Substitutions in a nanobody against plastocyanin

The target was plastocyanin from Gammaproteobacteria.

Target sequence: MIRETLRWALLAAPLLLGGHAVAGQTVEVAIVKFAFTPAELTIKAGDTVRWVNKEKRQYHSVWFEQQGEPEPPYFFPGESVERTFDTAGEFPYRCGPHPMMRGVIRVE

Starting nanobody, numbered sequentially along the chain rather than by an antibody scheme: QLQLVESGGGLVQAGGSLRLSCTASGSTIIMGWFRQGPGKEREFVAVIKVSDGKTYYVDSVKGRFTISRDNAKNTLYLQMNSLKSEDTAVYYCAATTYRDRAINYWGKGTRVTVSS

Structure prediction before any mutation:
Amino acid sequence: MIRETLRWALLAAPLLLGGHAVAGQTVEVAIVKFAFTPAELTIKAGDTVRWVNKEKRQYHSVWFEQQGEPEPPYFFPGESVERTFDTAGEFPYRCGPHPMMRGVIRVE
Amino acid sequence: QLQLVESGGGLVQAGGSLRLSCTASGSTIIMGWFRQGPGKEREFVAVIKVSDGKTYYVDSVKGRFTISRDNAKNTLYLQMNSLKSEDTAVYYCAATTYRDRAINYWGKGTRVTVSS
């Protein structure tokens, strides 16, 4: 009578660790005293920008008006919005309700 | 100077409803409600953009609170349904004018107490 032998074969399946695409970095822009800080920010394609409303009582938005985008929703103290930039270029923006608040994202 | 007068606060049981009102004495661009709970900072609740009626809510009240405005009466409303004890606060009417474009006009507040 033939006994079945259980063999644990470690299949070294090649994990296709064919390189994760390098995840972009997240860079913060603070919004306080009716200003984007920093107002000019240079990032690499694939990076994400996070705008954080650090005001006490004021609302803001991040509007890429010159890109033809519609006025975005507002966000309030303690809230944030994010955007990933995949294409090199220059992306000026403004606050919707506060047209004197301006910034630019430069993507290399 | 813009005047904002709130009304409609009171004591209500959890799960109940209240409707807040705020009458403005002049033109506004943004009107809304903020609230301040015991020992807390004043927080955003809801706003409405007067020109197009677009509304914004803090996540904790979505689906339960409705902001609206009667343009003829220059009156802002907050319908509060499914009230929870954490909704207990002084509710402030707030507004922005074209000149400031900032939330700098506040009512005196109306107290809402939600008993559990």

The structures and effects on binding described here are a prediction model's estimates, presumably sensible ones, and none was measured.

The first step changed the binder's lysine 49 to serine, and predicted binding was unchanged. Lys49 had only grazed the target's Glu71 and Tyr74, and the shorter Ser49 made no lasting contact with the target. Although a lysine near a glutamate can offer a favorable charge interaction, this one apparently contributed little. The starting nanobody remained the best design so far.

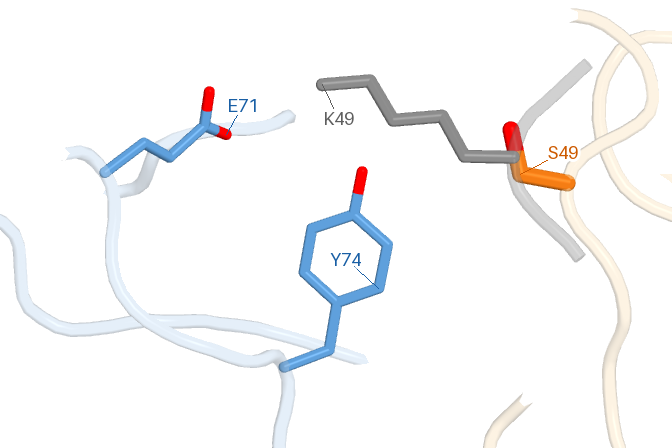
Binder lysine 49 to serine, with the old side chain in gray, the new one in orange and the target's Glu71 and Tyr74 in blue. Here and below, any dashes link polar atoms that lie close in one sampled model; the text follows the consensus of the predictions, so the two can differ.

Changing the binder's isoleucine 30 to valine was predicted to be harmless. Ile30 had rested against the target's Tyr59 and Tyr74, whereas Val30, one carbon smaller, only just reached them. The interface seemed to tolerate a looser fit against these aromatic residues, but there was no advantage in it, and Ile30 was kept.

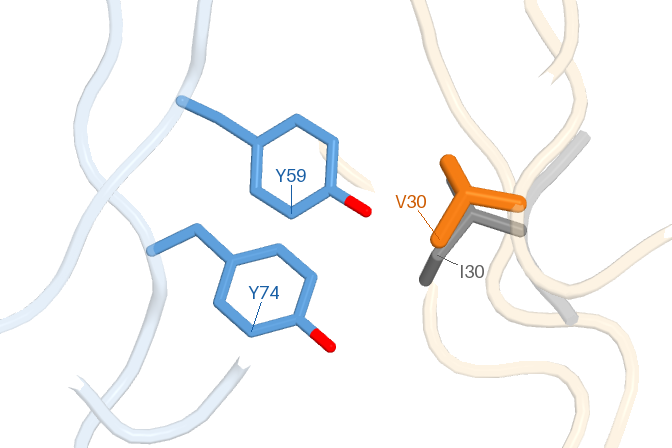
Binder isoleucine 30 to valine, beside the target's Tyr59 and Tyr74.

The third step, lysine 49 to phenylalanine in the binder, was predicted to weaken binding. In place of the light contact of Lys49 with the target's Glu71 and Tyr74, there was no reliably modelled arrangement to inspect. Since serine had been tolerated, loss of the positive charge was an unlikely cause. A rigid ring may have been harder to accommodate than a flexible lysine, and the substitution was dropped.

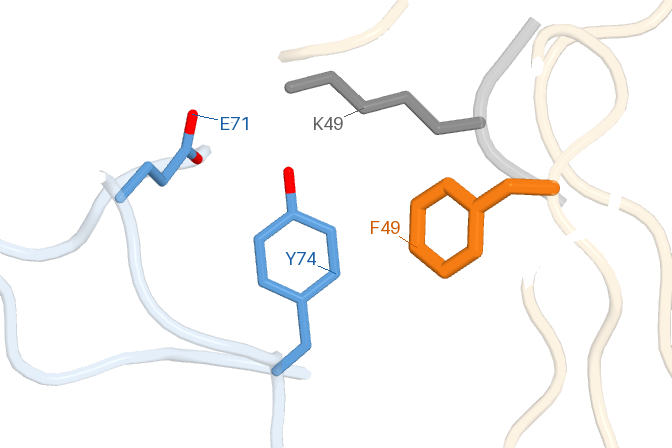
Binder lysine 49 to phenylalanine, shown with the target's Glu71 and Tyr74.

A variant changing the binder's tyrosine 56 to leucine underperformed the starting design in silico. Tyr56 had lain against the target's Pro73, Tyr74 and Phe76, a stretch of loop rich in rings. The leucine variant could not be placed on the target with confidence. Leucine is hydrophobic but lacks a broad, flat face, which suggested that this patch needed a particular shape as well as a nonpolar partner. Tyr56 stayed.

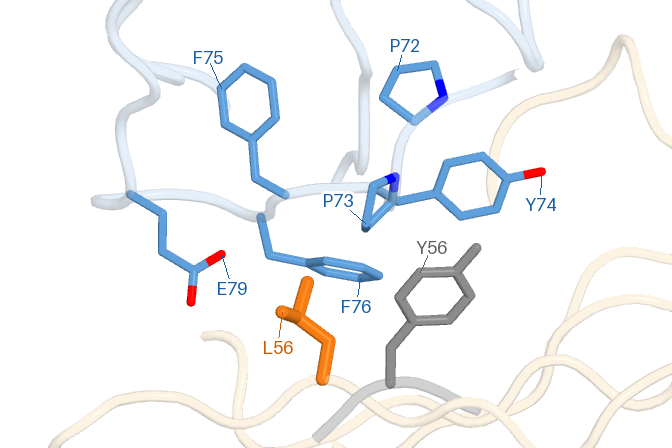
Binder tyrosine 56 to leucine, with the target's Pro72 through Phe76 and Glu79.

In step five, the binder's isoleucine 30 to tryptophan substitution reduced predicted binding. Ile30 had fitted against the target's Tyr59 and Tyr74, but with Trp30 the position of the nanobody became uncertain. Taken with the tolerated valine, this suggested a space suited to a modest aliphatic side chain and too tight for an indole, even with aromatic neighbors on offer. The variant was set aside.

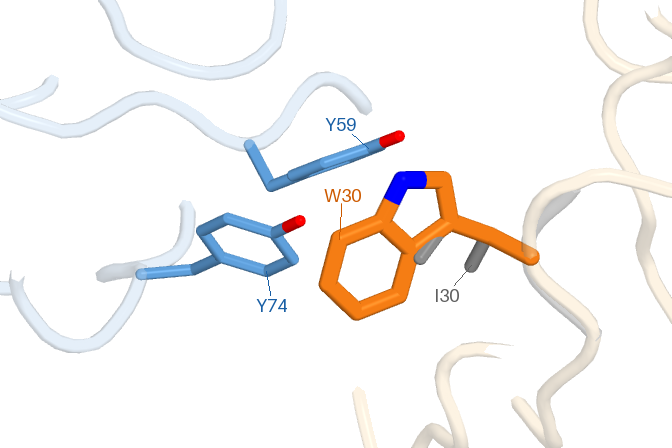
Binder isoleucine 30 to tryptophan, laid onto the earlier design's pose beside the target's Tyr59 and Tyr74.

Taking the binder's tyrosine 56 to tryptophan left predicted binding about the same. Trp56 preserved the packing against the target's Tyr74 and Phe76, lost the contact with Pro73 and formed a hydrogen bond to the backbone of Tyr74. The gain and loss may have roughly cancelled. Another aromatic residue could evidently serve in this background, but the starting nanobody was still the best design so far.

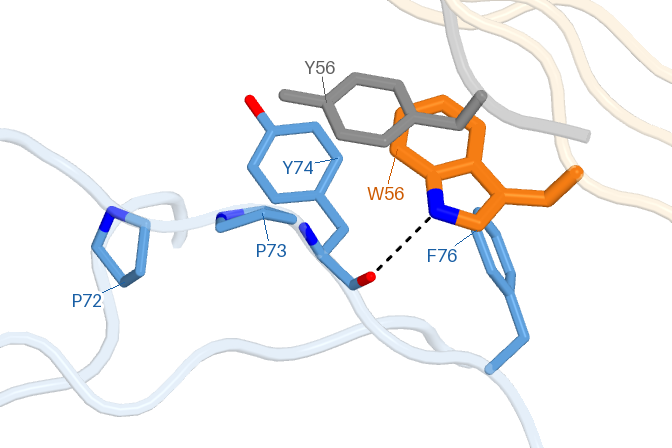
Binder tyrosine 56 to tryptophan, with the target's Pro72, Pro73, Tyr74 and Phe76.

Step seven changed the binder's threonine 96 to phenylalanine and was predicted to be harmful. Thr96 had made only glancing contact with the target's Tyr59. A phenyl ring might in principle have extended that contact, but the variant gave no dependable model of the complex. There was probably too little room for so large a side chain, and the substitution was not kept.

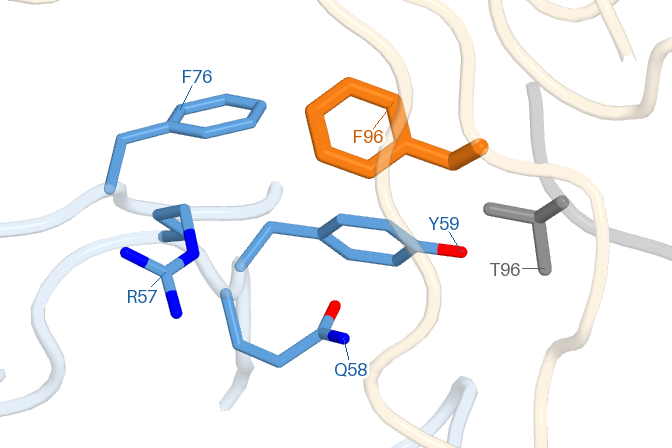
Binder threonine 96 to phenylalanine, near the target's Arg57, Gln58, Tyr59 and Phe76.

Next came alanine 102 to glycine in the binder, which was predicted to weaken binding. Ala102 had brushed the target's Phe34 and Gln58, and how the glycine variant sat on the target was unresolved. Glycine removes a small nonpolar surface and gives the backbone more freedom. The latter could have mattered because the flanking binder residues, Arg101 and Ile103, made backbone hydrogen bonds with the target's His98 and Gln58, respectively. Ala102 was retained.

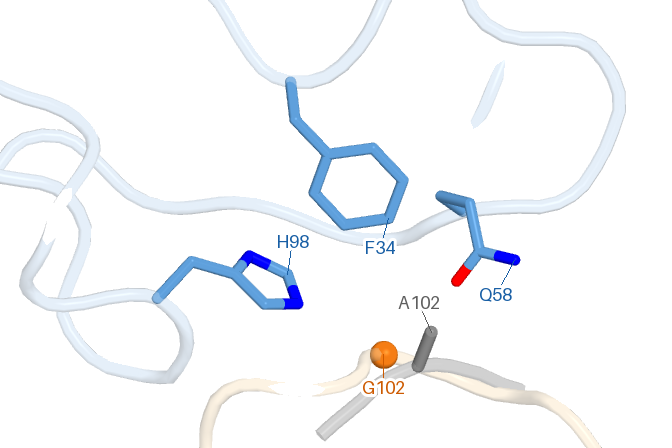
Binder alanine 102 to glycine, with the target's Phe34, Gln58 and His98.

With the ninth step, isoleucine 103 to leucine in the binder, predicted binding improved. Like Ile103, Leu103 made a backbone hydrogen bond with the target's Gln58 and lay against its Tyr59. The difference appeared nearby, where the binder's Arg101 gained a backbone hydrogen bond with that same Tyr59. Leucine has the same size as isoleucine but branches farther from the main chain, which may have let the loop settle more favorably. This variant became the best design so far.

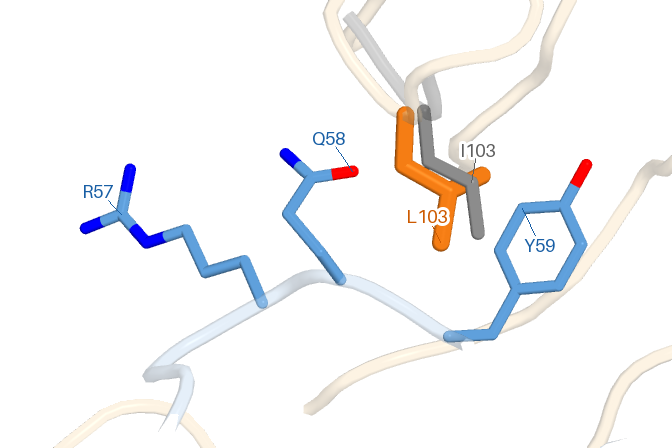
Binder isoleucine 103 to leucine, beside the target's Arg57, Gln58 and Tyr59.

On that design, changing the binder's leucine 103 to tyrosine was predicted to be very harmful. Leu103 had combined packing against the target's Tyr59 with a backbone hydrogen bond to its Gln58, while the tyrosine variant had no trustworthy placement. A longer, rigid side chain may have crowded the site and displaced the hydrogen-bonded backbone. Leu103 was carried forward.

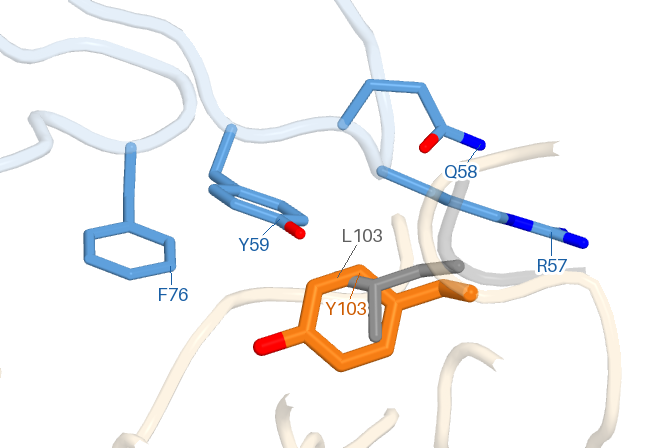
Binder leucine 103 to tyrosine, laid onto the earlier design's pose with the target's Arg57, Gln58, Tyr59 and Phe76.

Step eleven took the binder's asparagine 104 to glutamine and sharply reduced predicted binding. Asn104 had been only in marginal contact with the target's Gln58, and the contacts of Gln104 could not be established. So light a contact did not explain so large an effect. Because both residues carry an amide, its exact reach or the backbone shapes open to asparagine may have mattered. Asn104 stayed.

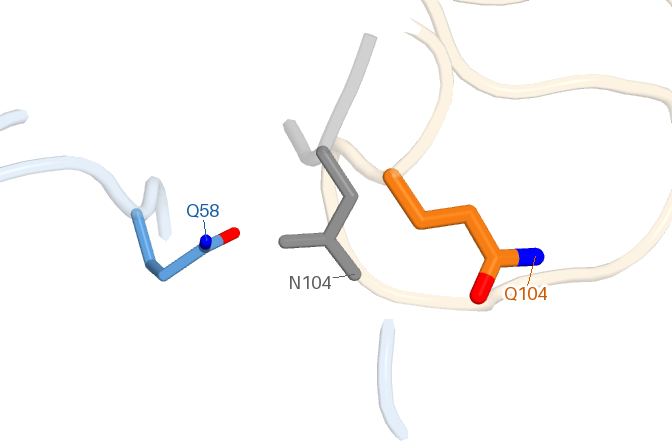
Binder asparagine 104 to glutamine, next to the target's Gln58.

The binder's alanine 102 to valine variant underperformed the best design so far in silico. In that design, Ala102 sat against the target's Phe34, whereas valine left the modelled complex uncertain. With glycine also unfavorable, the position appeared to suit a methyl group, enough to meet the ring and restrain the backbone without the bulk of a branch. Alanine was again retained.

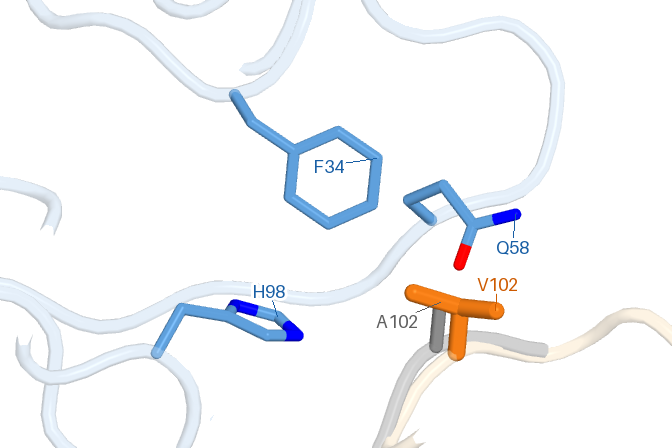
Binder alanine 102 to valine, shown with the target's Phe34, Gln58 and His98.

In step thirteen, tyrosine 56 to glutamate in the binder was predicted to weaken binding greatly. Tyr56 had covered the target's Pro73, Tyr74 and Phe76 and, in this background, also formed a hydrogen bond to the backbone of Tyr74. No convincing arrangement emerged for Glu56. The likely cost was twofold, losing the ring and bringing a strongly hydrated charge to a largely nonpolar patch. The substitution was discarded.

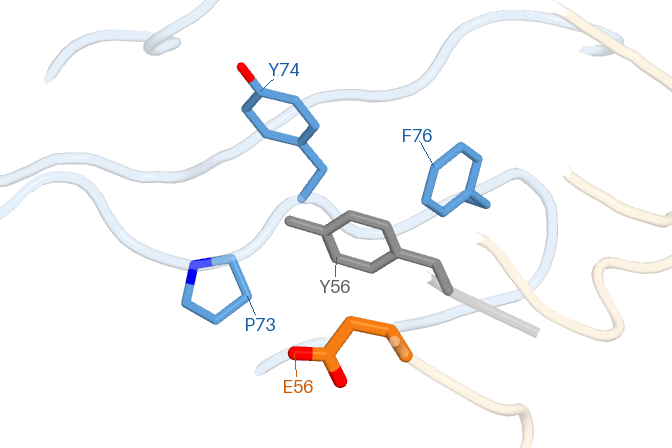
Binder tyrosine 56 to glutamate, with the target's Pro73, Tyr74 and Phe76.

Changing the binder's methionine 31 to isoleucine was predicted to be helpful. Neither Met31 nor Ile31 made a persistent contact with the target, so the contacts offered no explanation. One possibility was that the less flexible isoleucine steadied the nanobody around the adjacent Ile30, which did meet the target. The variant, carrying both Ile31 and Leu103, became the best design so far.

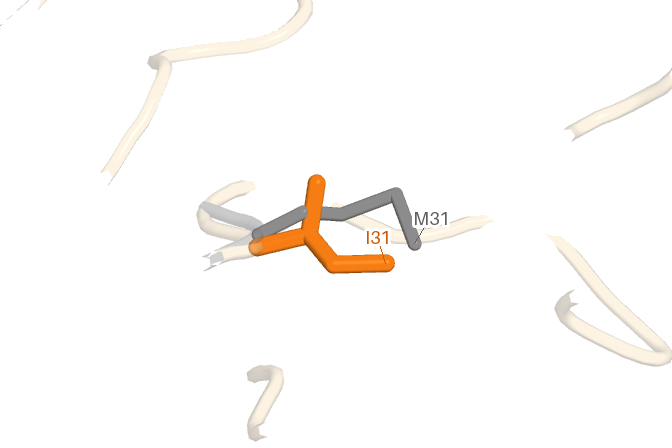
Binder methionine 31 to isoleucine, with no target residue close enough to be drawn.

Step fifteen changed the binder's tyrosine 56 to isoleucine, and predicted binding was greatly reduced. Tyr56 had still spanned the target's Pro73, Tyr74 and Phe76, but the isoleucine variant could not be positioned reliably. As with leucine, a compact, branched side chain seemed a poor replacement for a ring spread across this surface. Tyr56 was kept.

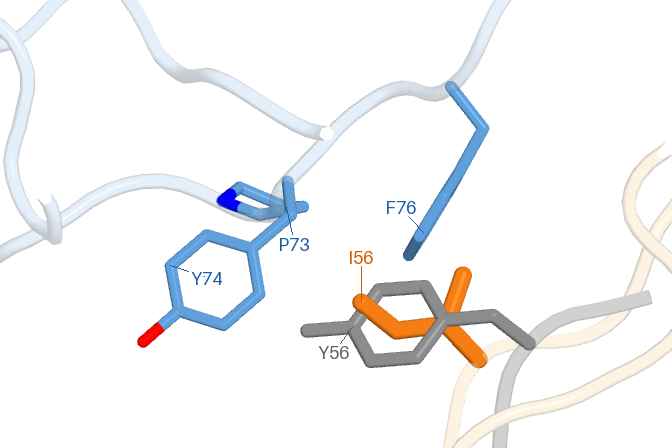
Binder tyrosine 56 to isoleucine, beside the target's Pro73, Tyr74 and Phe76.

The binder's tyrosine 56 to tryptophan substitution was then tried with Ile31 and Leu103 present, and it underperformed the best design so far in silico. Trp56 again met the target's Tyr74 and Phe76 and lost Pro73, but this time it made no hydrogen bond to the Tyr74 backbone. That missing compensation might explain why a substitution predicted to be harmless in the starting design was unfavorable here. It was not adopted.

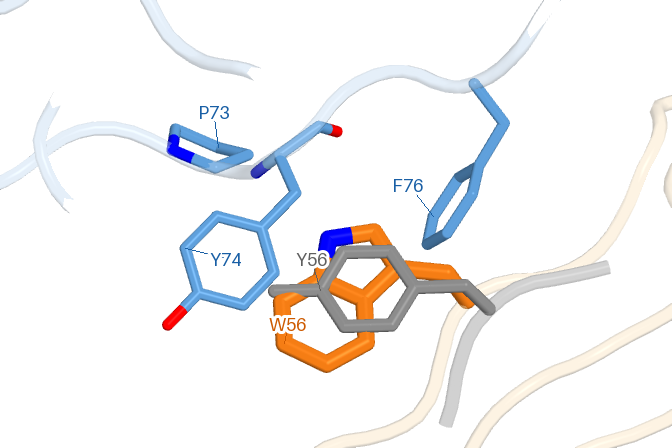
Binder tyrosine 56 to tryptophan, shown with the target's Pro73, Tyr74 and Phe76.

Step seventeen repeated leucine 103 to tyrosine in the binder, now alongside Ile31, and was predicted to weaken binding severely. Leu103 had maintained its backbone hydrogen bond with the target's Gln58 and its contact with Tyr59, while Tyr103 once more left the binding geometry in doubt. The same result in both backgrounds supported a local limit on size or shape, and leucine stayed.

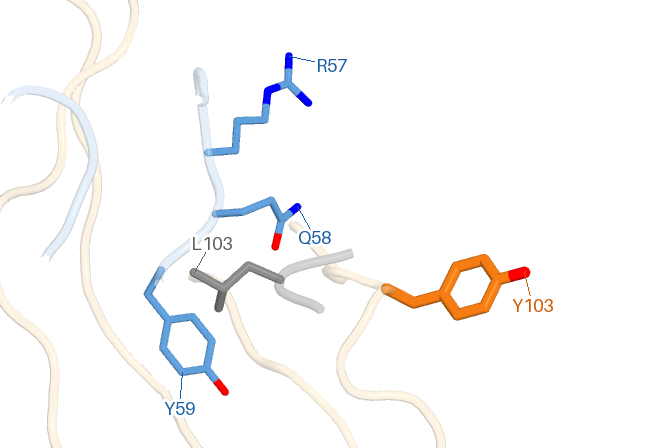
Binder leucine 103 to tyrosine, laid onto the earlier design's pose near the target's Arg57, Gln58 and Tyr59.

Changing the binder's tyrosine 56 to methionine was predicted to be strongly harmful. The contacts of Tyr56 with the target's Pro73, Tyr74 and Phe76 gave way to a complex too uncertain to interpret. Methionine can adapt to many hydrophobic sites, so the result suggested that flexibility could not stand in for a flat aromatic surface. The best design so far kept its tyrosine.

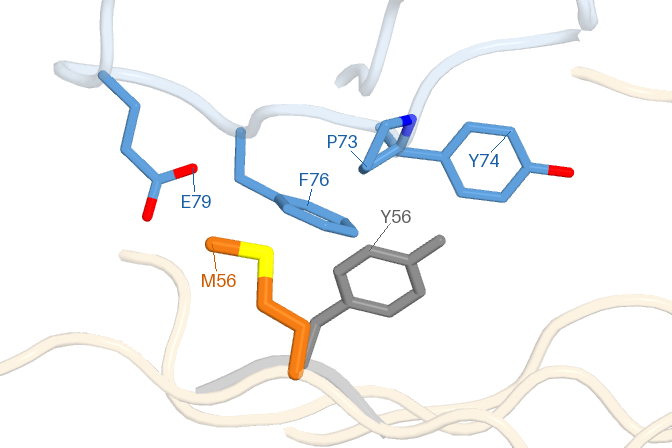
Binder tyrosine 56 to methionine, laid onto the earlier design's pose with the target's Pro73, Tyr74, Phe76 and Glu79.

Step nineteen, threonine 96 to alanine in the binder, was predicted to strengthen binding. Thr96 had by then come to rest against the target's Tyr59, and Ala96 only skimmed it. Meanwhile, the binder's Ile30 gained a contact with the target's Phe76. Trimming position 96 may have let the neighboring surfaces fit more closely, a reading consistent with the unfavorable phenylalanine tried there. The substitution was kept.

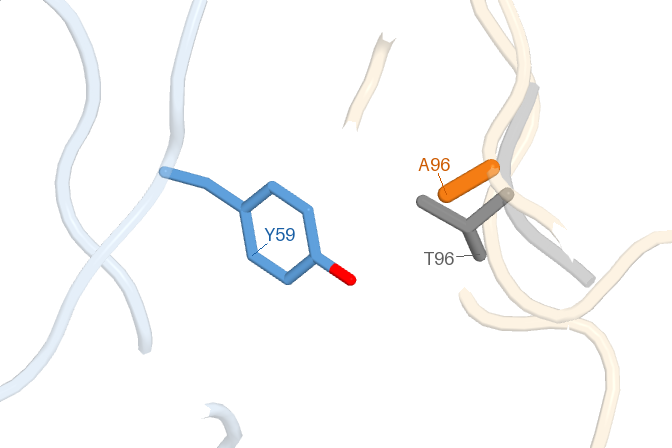
Binder threonine 96 to alanine, next to the target's Tyr59.

The best design overall combined methionine 31 to isoleucine, threonine 96 to alanine and isoleucine 103 to leucine. It far outperformed the starting nanobody in silico, and its interface was predicted with confidence.

Final sequence: QLQLVESGGGLVQAGGSLRLSCTASGSTIIIGWFRQGPGKEREFVAVIKVSDGKTYYVDSVKGRFTISRDNAKNTLYLQMNSLKSEDTAVYYCAAATYRDRALNYWGKGTRVTVSS

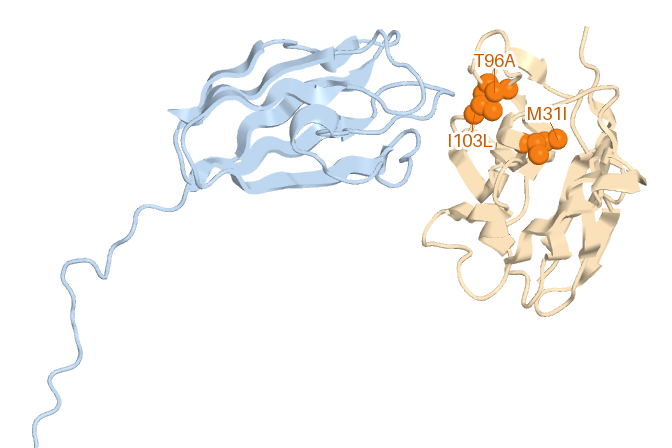
The whole final complex, with the target in pale blue, the binder in pale orange and the side chains that differ from the start as orange spheres.

Taken together, the predictions favored a binder that covered the target's Pro73, Tyr74 and Phe76 with closely fitting, largely nonpolar side chains. The binder's Tyr56 spanned this patch and formed a hydrogen bond to the target's Tyr74 backbone. Tryptophan matched it only in the starting background, and leucine, isoleucine, methionine and glutamate all reduced predicted binding. Binder position 30, against the target's Tyr59, Tyr74 and Phe76, suited a modest aliphatic residue such as isoleucine. The binder's Lys49 also met the target's Tyr74 in the final model, although serine had served about equally well at the start. Further packing came from the binder's Phe44 and Val47 against target Phe76, its Lys54 against target Pro73, and its own Phe34 and Trp106 against target Arg57. Those supporting positions were never varied, so their preferences remained unknown.

Around the target's Phe34, Gln58, Tyr59 and His98, the predictions favored a closely fitted loop held by hydrogen bonds. The binder's Arg101 made backbone hydrogen bonds with target Tyr59 and His98, while its Leu103 and Asn104 both formed hydrogen bonds with target Gln58. Among the binder residues tried, the preferred ones were alanine at 96 and 102, leucine at 103 and asparagine at 104, along with isoleucine at 31, which lay outside the contact surface. Besides loss of the ring at 56, the predictions argued against large aromatic residues at binder positions 30, 49, 96 and 103, glycine or valine at 102, and glutamine at 104. Although the target surface was rich in rings, adding a new one to the binder reduced predicted binding wherever it was tried.